# Nanobody mutations at an acidic and hydrophobic face of PII

The target site on the nitrogen regulatory protein PII from Saprospira poses a mixed chemical problem. Its largely helical surface places nonpolar side chains among several carboxylates and an arginine, so a binder must cover the hydrophobic patch without stranding charges. All structures are computed, and each binding change reflects a prediction's assessment of the interface rather than a measurement.

Target sequence: MNIVKSVKIEVILESIQVERFIEMLEEAGAHGYTLFGNISGKGQNGMLDHNCRAKIFANSYLFTICSEEVAQNILPQIALFLEDCSGSCFTSEVNHLKL

Starting nanobody: QVQLVESGGGLVQAGGSLRLSCAVSGRTDSTKAMGWFRQAPGKEREFVATIGWRKGTTLYADSVKGRFTISRDTAKNMVFLQMNSLKIEDTALYYCAVFLRLGPGYFKKPENVDYWGQGTQVTVSS

Predicted structure:
Amino acid sequence: MNIVKSVKIEVILESIQVERFIEMLEEAGAHGYTLFGNISGKGQNGMLDHNCRAKIFANSYLFTICSEEVAQNILPQIALFLEDCSGSCFTSEVNHLKL
Amino acid sequence: QVQLVESGGGLVQAGGSLRLSCAVSGRTDSTKAMGWFRQAPGKEREFVATIGWRKGTTLYADSVKGRFTISRDTAKNMVFLQMNSLKIEDTALYYCAVFLRLGPGYFKKPENVDYWGQGTQVTVSS
């Protein structure tokens, strides 16, 4: 039994960006992810939308658990991409039970 | 409709410094990020650095991290690249780039650049 310190990266993003996001993960060496597609919510569209009418955009929630080295590769790319998008990224340290 | 003018290239000895500038003219209100790419003789154009226009989030190629600093002046529509501790392998034609869209994995790929400058030559000698 092996417990490995890892980084959990959670992202909420527009569903149309998911395929590209997965490609970015694979290029950086992250090989696993979990996707909850086509979720709805409110509060995400208020960051930059001056119209202020509540609209539900198709969003997805995705997480990956990766090494610290992989996380340091992808987090700056996520930060830049989310500069002008309604989305969120959260990180946490986790203990990953690897078999 | 958008024009990019690079300046600041030249000949410098290894270990030296240069500062590149890029001025953007035309309709610039849709700019989302700007960056620098470079192309050495016989090689493909490669990513150097990108800066997000609204918040100034930066991204660097591993080969330049810690030596190069990208910055911007949004009031003057300019982006800069401060290049320190220059190495012979930094010799290249340096291109300013504009991105009109942001997306995952966009910023390291030349095919996602919307506008290019003409390039400014940087030559590092021993």

Numbering is sequential along each chain. Initially, the binder's CDR2 hydrogen-bonds to target Glu83, CDR1 reaches target Asp84, and CDR3 lies over target Arg20 and Phe81. Each trial is compared with the parent sequence, the best design up to that point.

## Trial 1

G103Y + Y106A is predicted to be favorable for binding and becomes the parent sequence. Binder Gly103 only grazes target Gln17 and Phe81, whereas Tyr103 packs against target Arg20, a contact that position 106 gives up. The aromatic ring may be better placed here, although neither mutation is tested alone.

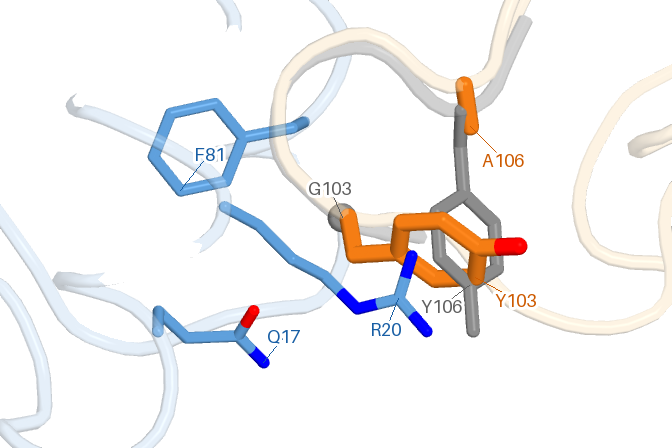
G103Y + Y106A near target Gln17, Arg20 and Phe81, with old side chains gray, new ones orange and target residues blue. Dashes in these pictures mark polar contacts in a single prediction; the text goes by what most predictions agree on, which may be fewer bonds.

## Trial 2

P104F + K109W greatly weakens predicted affinity. It removes binder Pro104, nestled against target Gln17, Arg20, Phe21 and Phe81, and the salt bridge from binder Lys109 to target Glu27. No reliable pose emerges to show how either large ring fits.

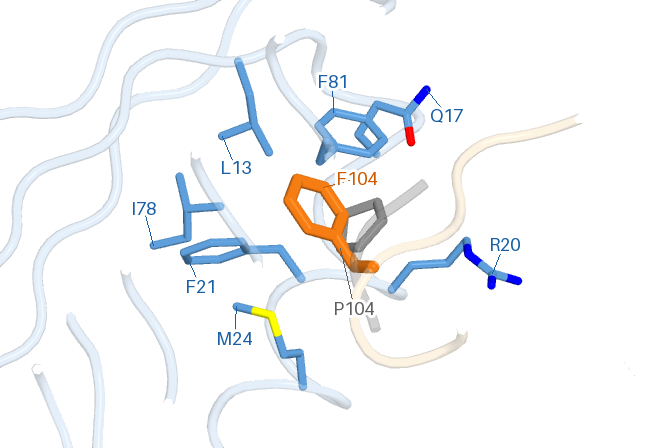
P104F near target Arg20, Phe21 and Phe81.

## Trial 3

The K32I variant is expected to bind far less avidly than the parent sequence. Binder Ile32 still touches target Asp84 but cannot form lysine's salt bridge, and several CDR3 contacts disappear. A purely nonpolar side chain probably suits this acidic neighbor poorly.

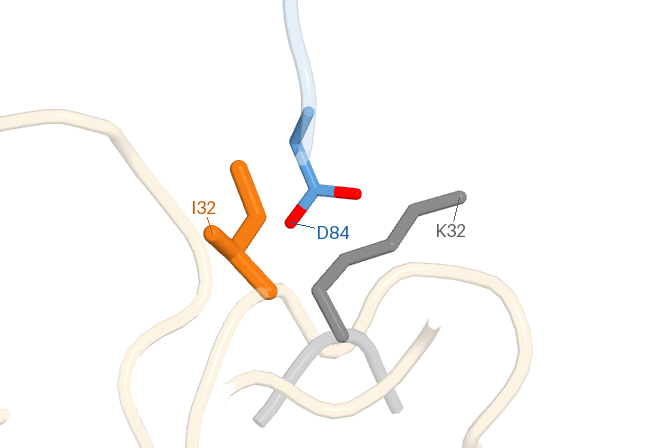
K32I beside target Asp84.

## Trial 4

On this prediction, L102G + Y103G would make binding much weaker. Binder Leu102 covers target Phe81, Glu83 and Asp84, and Tyr103 rests on target Arg20, but the glycines merely brush Arg20. Lost packing and a more flexible loop may both contribute.

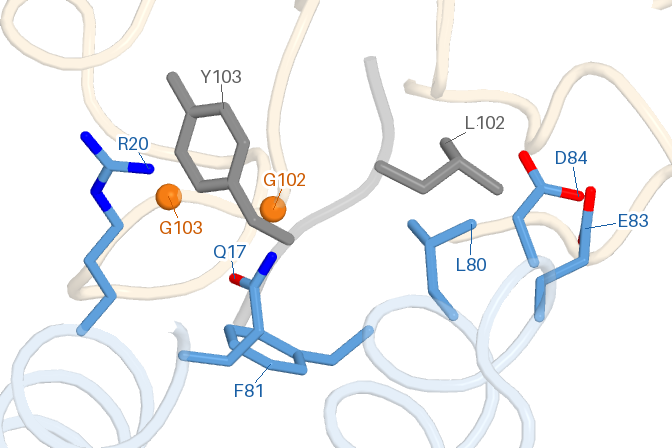
L102G + Y103G near target Arg20, Phe81, Glu83 and Asp84.

## Trial 5

Given K55R + G56D + Y103F + P104S, the model expects sharply diminished binding. The mutations alter both the CDR2 backbone contacts with target Glu83 and the CDR3 packing around target Arg20. Binder Asp56 might repel Glu83, but without a dependable pose this is conjecture.

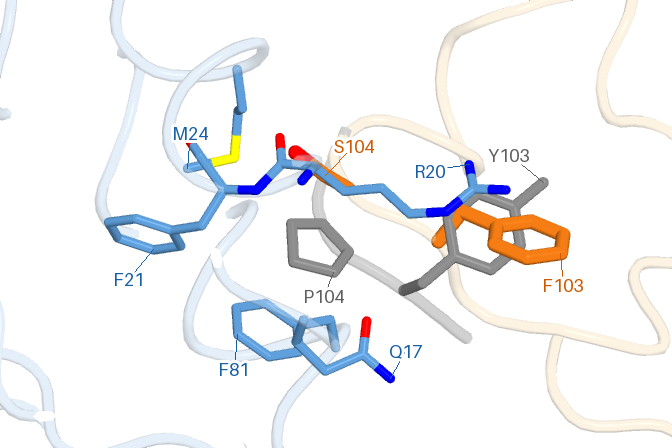
P104S + Y103F overlaid on the parent pose, near target Arg20 and Phe81.

## Trial 6

L102K renders the binder less potent in the prediction. Binder Lys102 holds no stable contact, giving up leucine's packing on target Phe81, Glu83 and Asp84. Binder Lys32 gains hydrogen bonds to the backbone of target Leu80 and Phe81, apparently too little to offset the lost CDR3 packing.

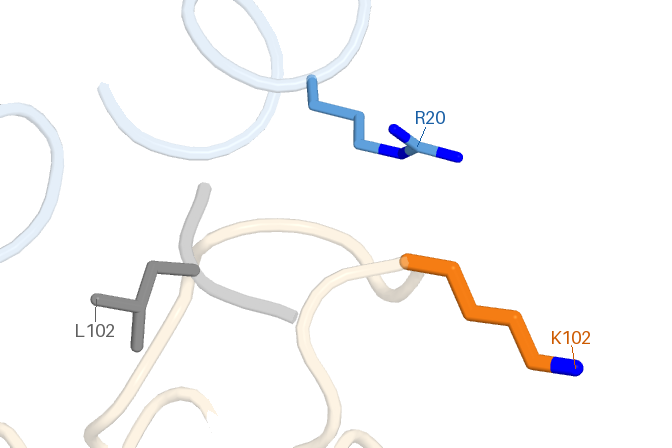
L102K near target Arg20, with the old binder overlaid on the new pose.

## Trial 7

T31I + K55Y + Y103G + N112D is computed to be strongly unfavorable for binding. Binder Tyr55 preserves the contacts with target Glu83, position 103 largely releases target Arg20, and positions 31 and 112 remain disengaged. The pose shifts and binder Lys32 loses its salt bridge to target Asp84, but no single cause is isolated.

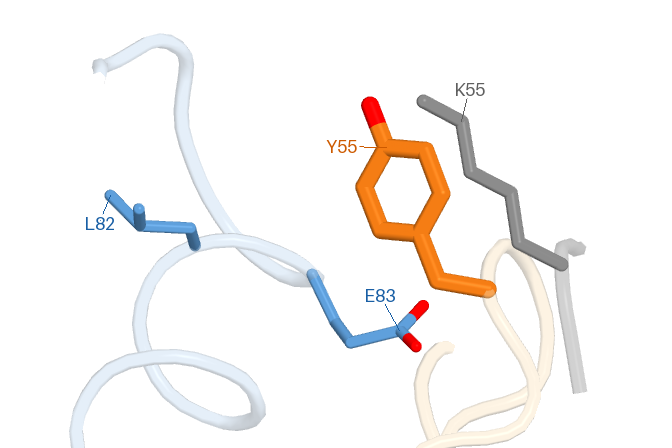
K55Y beside target Leu82 and Glu83.

## Trial 8

R54I improves predicted affinity and is carried forward. Binder Ile54 keeps the backbone hydrogen bond to target Glu83, drops a bond to that residue's backbone, and packs against target Glu83 and Asp84. Binder Tyr103 also reaches target Gln17. Compact packing seems to suit position 54, even though binder Lys32 loses its salt bridge.

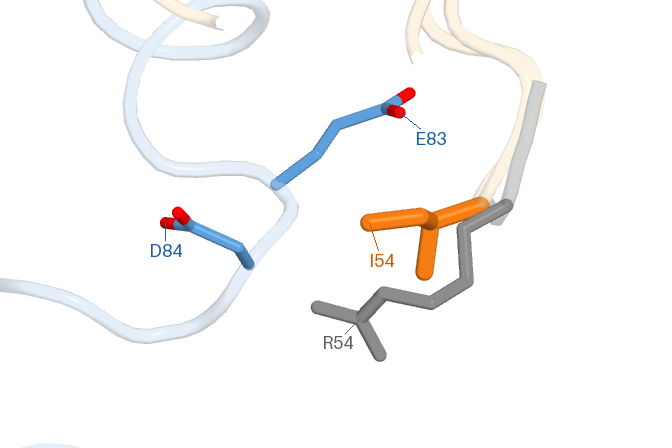
R54I beside target Glu83 and Asp84.

## Trial 9

The Y103F + P104S variant is expected to bind much less avidly than the parent sequence. It lacks the binder's tyrosine hydroxyl and rigid proline ring beside target Gln17 and Arg20. The pose is uncertain, as in trial 5, so this pair can evidently disrupt the modelled interface without CDR2 mutations.

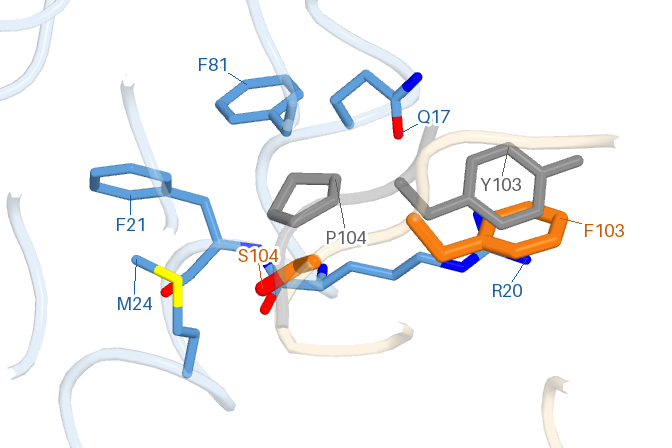
P104S + Y103F overlaid on the parent pose, near target Gln17, Arg20 and Phe21.

## Trial 10

On this prediction, T31I would make binding essentially no different, and it is not retained. Neither threonine nor isoleucine at binder position 31 has a lasting target contact, which probably explains the tolerance.

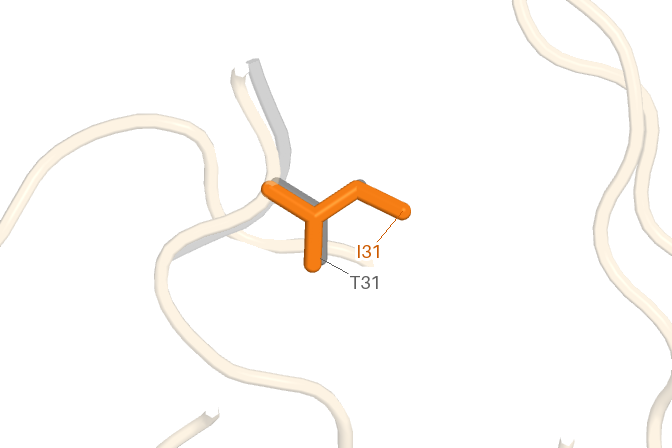
T31I, with no target residue close enough to draw.

## Trial 11

Given T57Y + G105F + F107W + K108L, the model expects greatly diminished binding. Binder Thr57 hydrogen-bonds to target Glu83, Phe107 covers target Leu80 and Phe81, and Lys108 hydrogen-bonds to target Asn73. Three larger aromatic residues may crowd the interface, although no credible pose is available to confirm this.

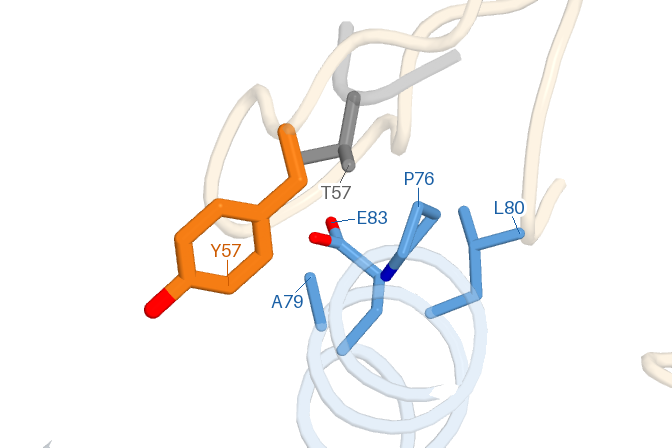
T57Y near target Pro76, Ala79, Leu80 and Glu83.

## Trial 12

I51W + K55R + T57R + L59W renders the binder far less potent in the prediction. All four enlarge CDR2 side chains along the target helix spanning Pro76 to Glu83. Placement becomes unreliable, suggesting that added bulk is hard to accommodate even with charge complementary to Glu83.

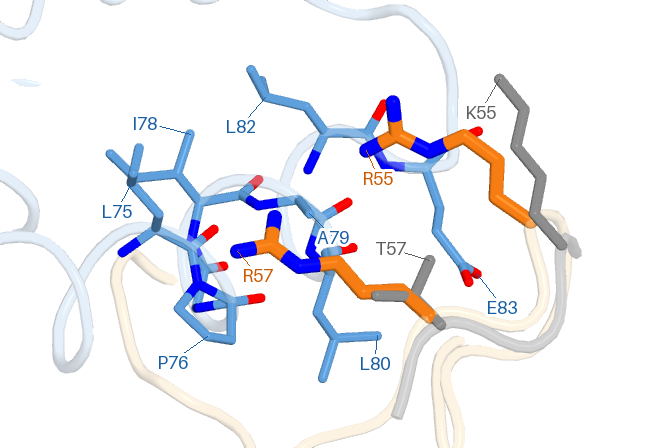
T57R + K55R overlaid on the parent pose, near target Ala79, Leu80 and Glu83.

## Trial 13

P104R is predicted to be highly unfavorable for binding. Binder Arg104 abandons proline's packing on target Gln17, Arg20, Phe21 and Phe81 and only skims target Glu27. Binder Leu102 also leaves Phe81. In this loop context, arginine apparently sacrifices packing without securing a charged partner.

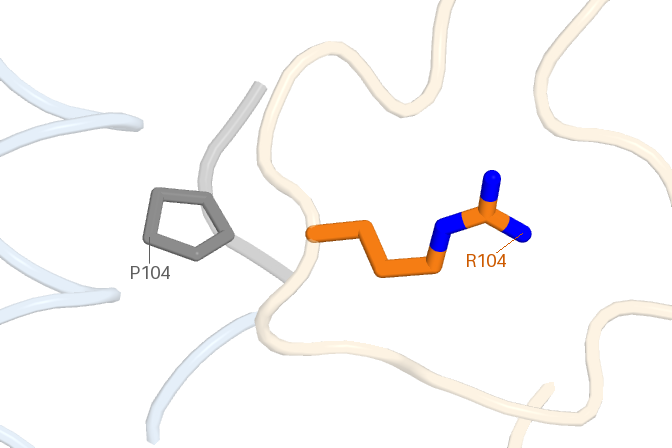
P104R, with the old binder overlaid on the new pose and no target residue close enough to draw.

## Trial 14

T50V + I54Y markedly weakens predicted affinity. Binder Val50 retains little of threonine's contact with target Leu80. Binder Tyr54 keeps the backbone bond to target Glu83 but loses isoleucine's packing on Glu83 and Asp84. Either loss could matter.

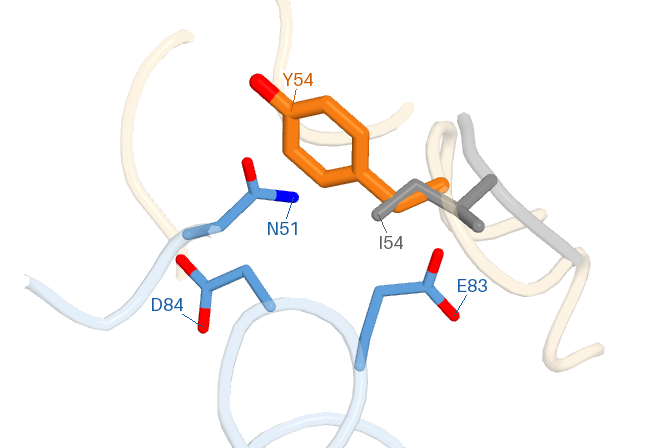
I54Y near target Asn51, Glu83 and Asp84.

## Trial 15

The Y103G + P104R + K108V + V113Y variant is expected to bind more avidly than the parent sequence and replaces it. The pose shifts, and binder Arg104 forms salt bridges with target Glu19 and Glu23 while packing on target Arg20. Binder Gly103 makes little contact, Val108 keeps the packing on target Gln77, and Tyr113 has no steady partner. Binder Lys32 gains hydrogen bonds to the backbone of target Leu80 and Phe81.

Since P104R alone fares poorly, the accompanying mutations appear to enable this arrangement. Gly103 might give the loop the necessary freedom, but its role is not isolated.

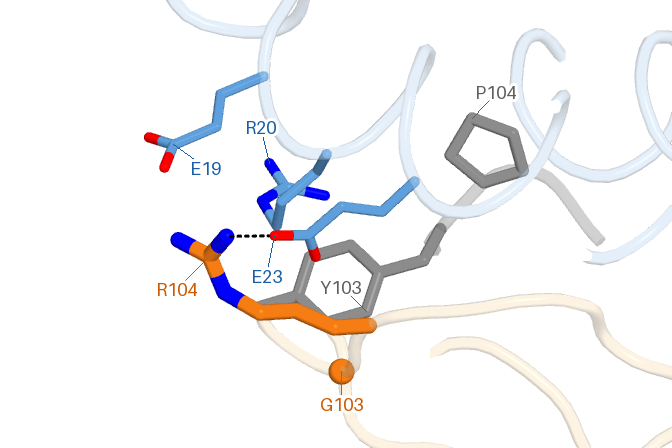
P104R + Y103G near target Glu19, Arg20 and Glu23, with the old binder overlaid on the new pose.

## Trial 16

On this prediction, K55L + R104P + A106D + V108F would make binding far weaker. Proline cannot maintain binder Arg104's salt bridges, and binder Asp106 puts a negative charge where alanine contacts target Glu27. Both are plausible liabilities, but the pose is too uncertain to separate them from the other two mutations.

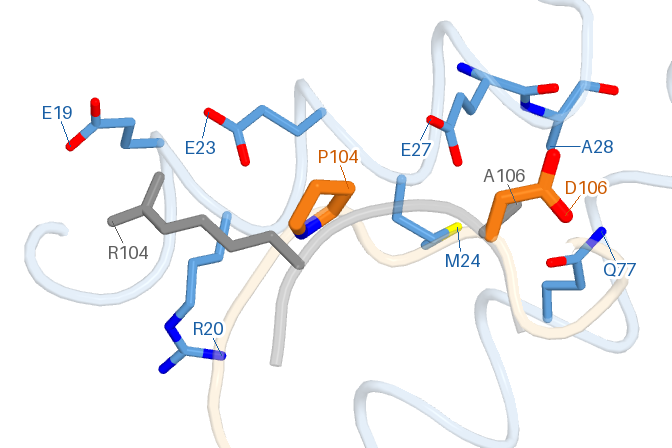
R104P + A106D overlaid on the parent pose, near target Glu19, Glu23 and Glu27.

## Trial 17

Given I54R + T57S + R104K + F107L, the model expects severely diminished binding. Binder Arg54 gains a salt bridge to target Asp84, and Ser57 preserves the hydrogen bonds to target Glu83. However, binder Lys104 forms neither of arginine's salt bridges, and Leu107 loses phenylalanine's packing on target Met24, Gln77 and Phe81. Positive charge and hydrophobicity alone seem insufficient without the matching shapes.

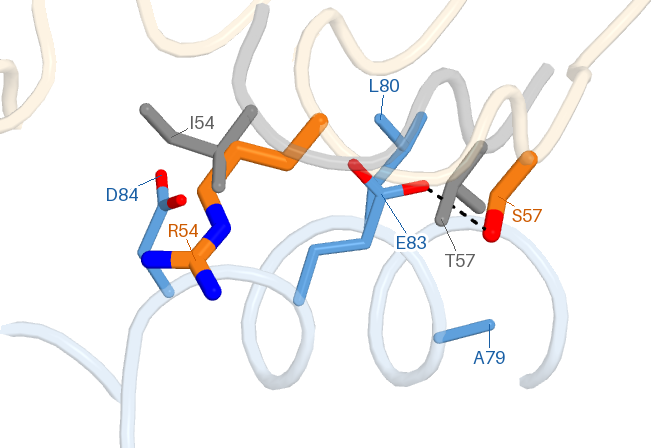
T57S + I54R near target Ala79, Leu80, Glu83 and Asp84.

## Trial 18

W53V + I54R + R104P + A106L renders the binder much less potent in the prediction. Binder Val53 and Arg54 keep their backbone bonds to target Glu83, and Leu106 adds packing on target Met24, Ala28 and Gln77. These apparently fail to compensate as position 104 loses its salt bridges and binder Glu111 approaches the like-charged target Glu27.

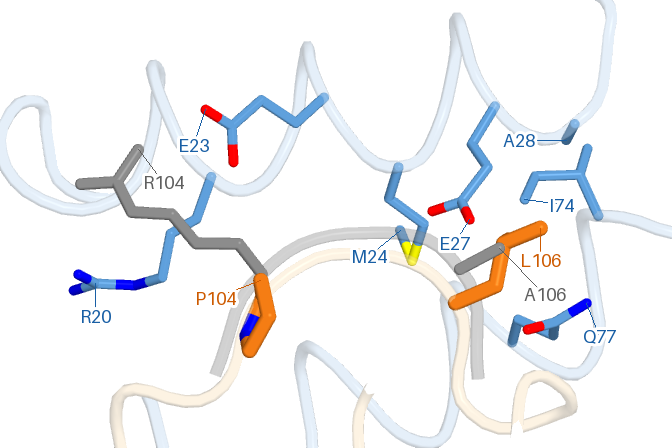
A106L + R104P near target Glu23, Met24, Glu27 and Ala28.

## Trial 19

G103S is predicted to be roughly neutral for binding and is not retained. Binder Ser103, like glycine, only brushes target Arg20, suggesting that this position now tolerates either small residue.

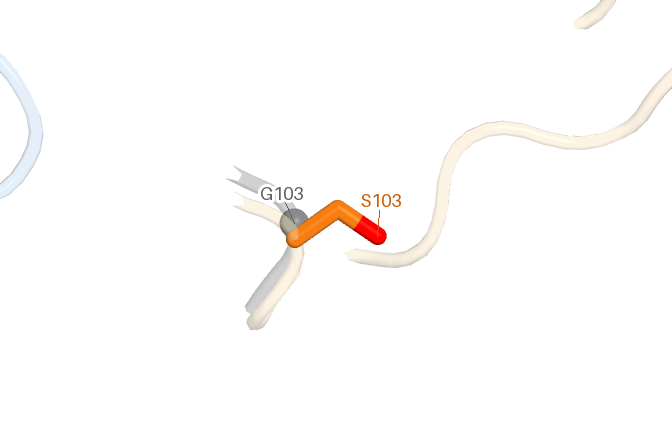
G103S, with no target residue close enough to draw.

## Final design and target preferences

The best design comes from trial 15 and is predicted to bind far better than the start, with a confidently modelled interface. It carries R54I + G103 (restored) + P104R + Y106A + K108V + V113Y.

Final sequence: QVQLVESGGGLVQAGGSLRLSCAVSGRTDSTKAMGWFRQAPGKEREFVATIGWIKGTTLYADSVKGRFTISRDTAKNMVFLQMNSLKIEDTALYYCAVFLRLGRGAFVKPENYDYWGQGTQVTVSS

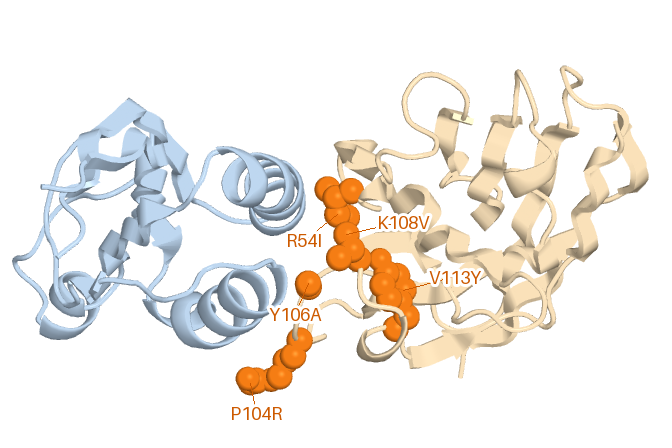
The final complex, with the target pale blue, the binder pale orange and side chains that differ from the start as orange spheres.

The predictions favor a binder whose CDR2 backbone at positions 53, 54, 55 and 57 hydrogen-bonds to target Glu83, with isoleucine at 54 and a small hydroxyl side chain at 57. Binder Lys32 pairs with target Asp84 and the nearby backbone. Binder Phe107 covers the hydrophobic patch of target Met24, Leu80 and Phe81, while Leu59 and Val108 pack beside target Gln77. At the acidic edge, binder Ala106 and Asn112 meet target Glu27, and arginine at 104 is favored when the surrounding loop lets it reach target Glu19 and Glu23.

The predictions disfavor a nonpolar replacement for binder Lys32 and, in the earlier pose, lysine at 102. Combined mutations also caution against crowding CDR2, shrinking Phe107 or placing acidic residues beside the target's glutamates.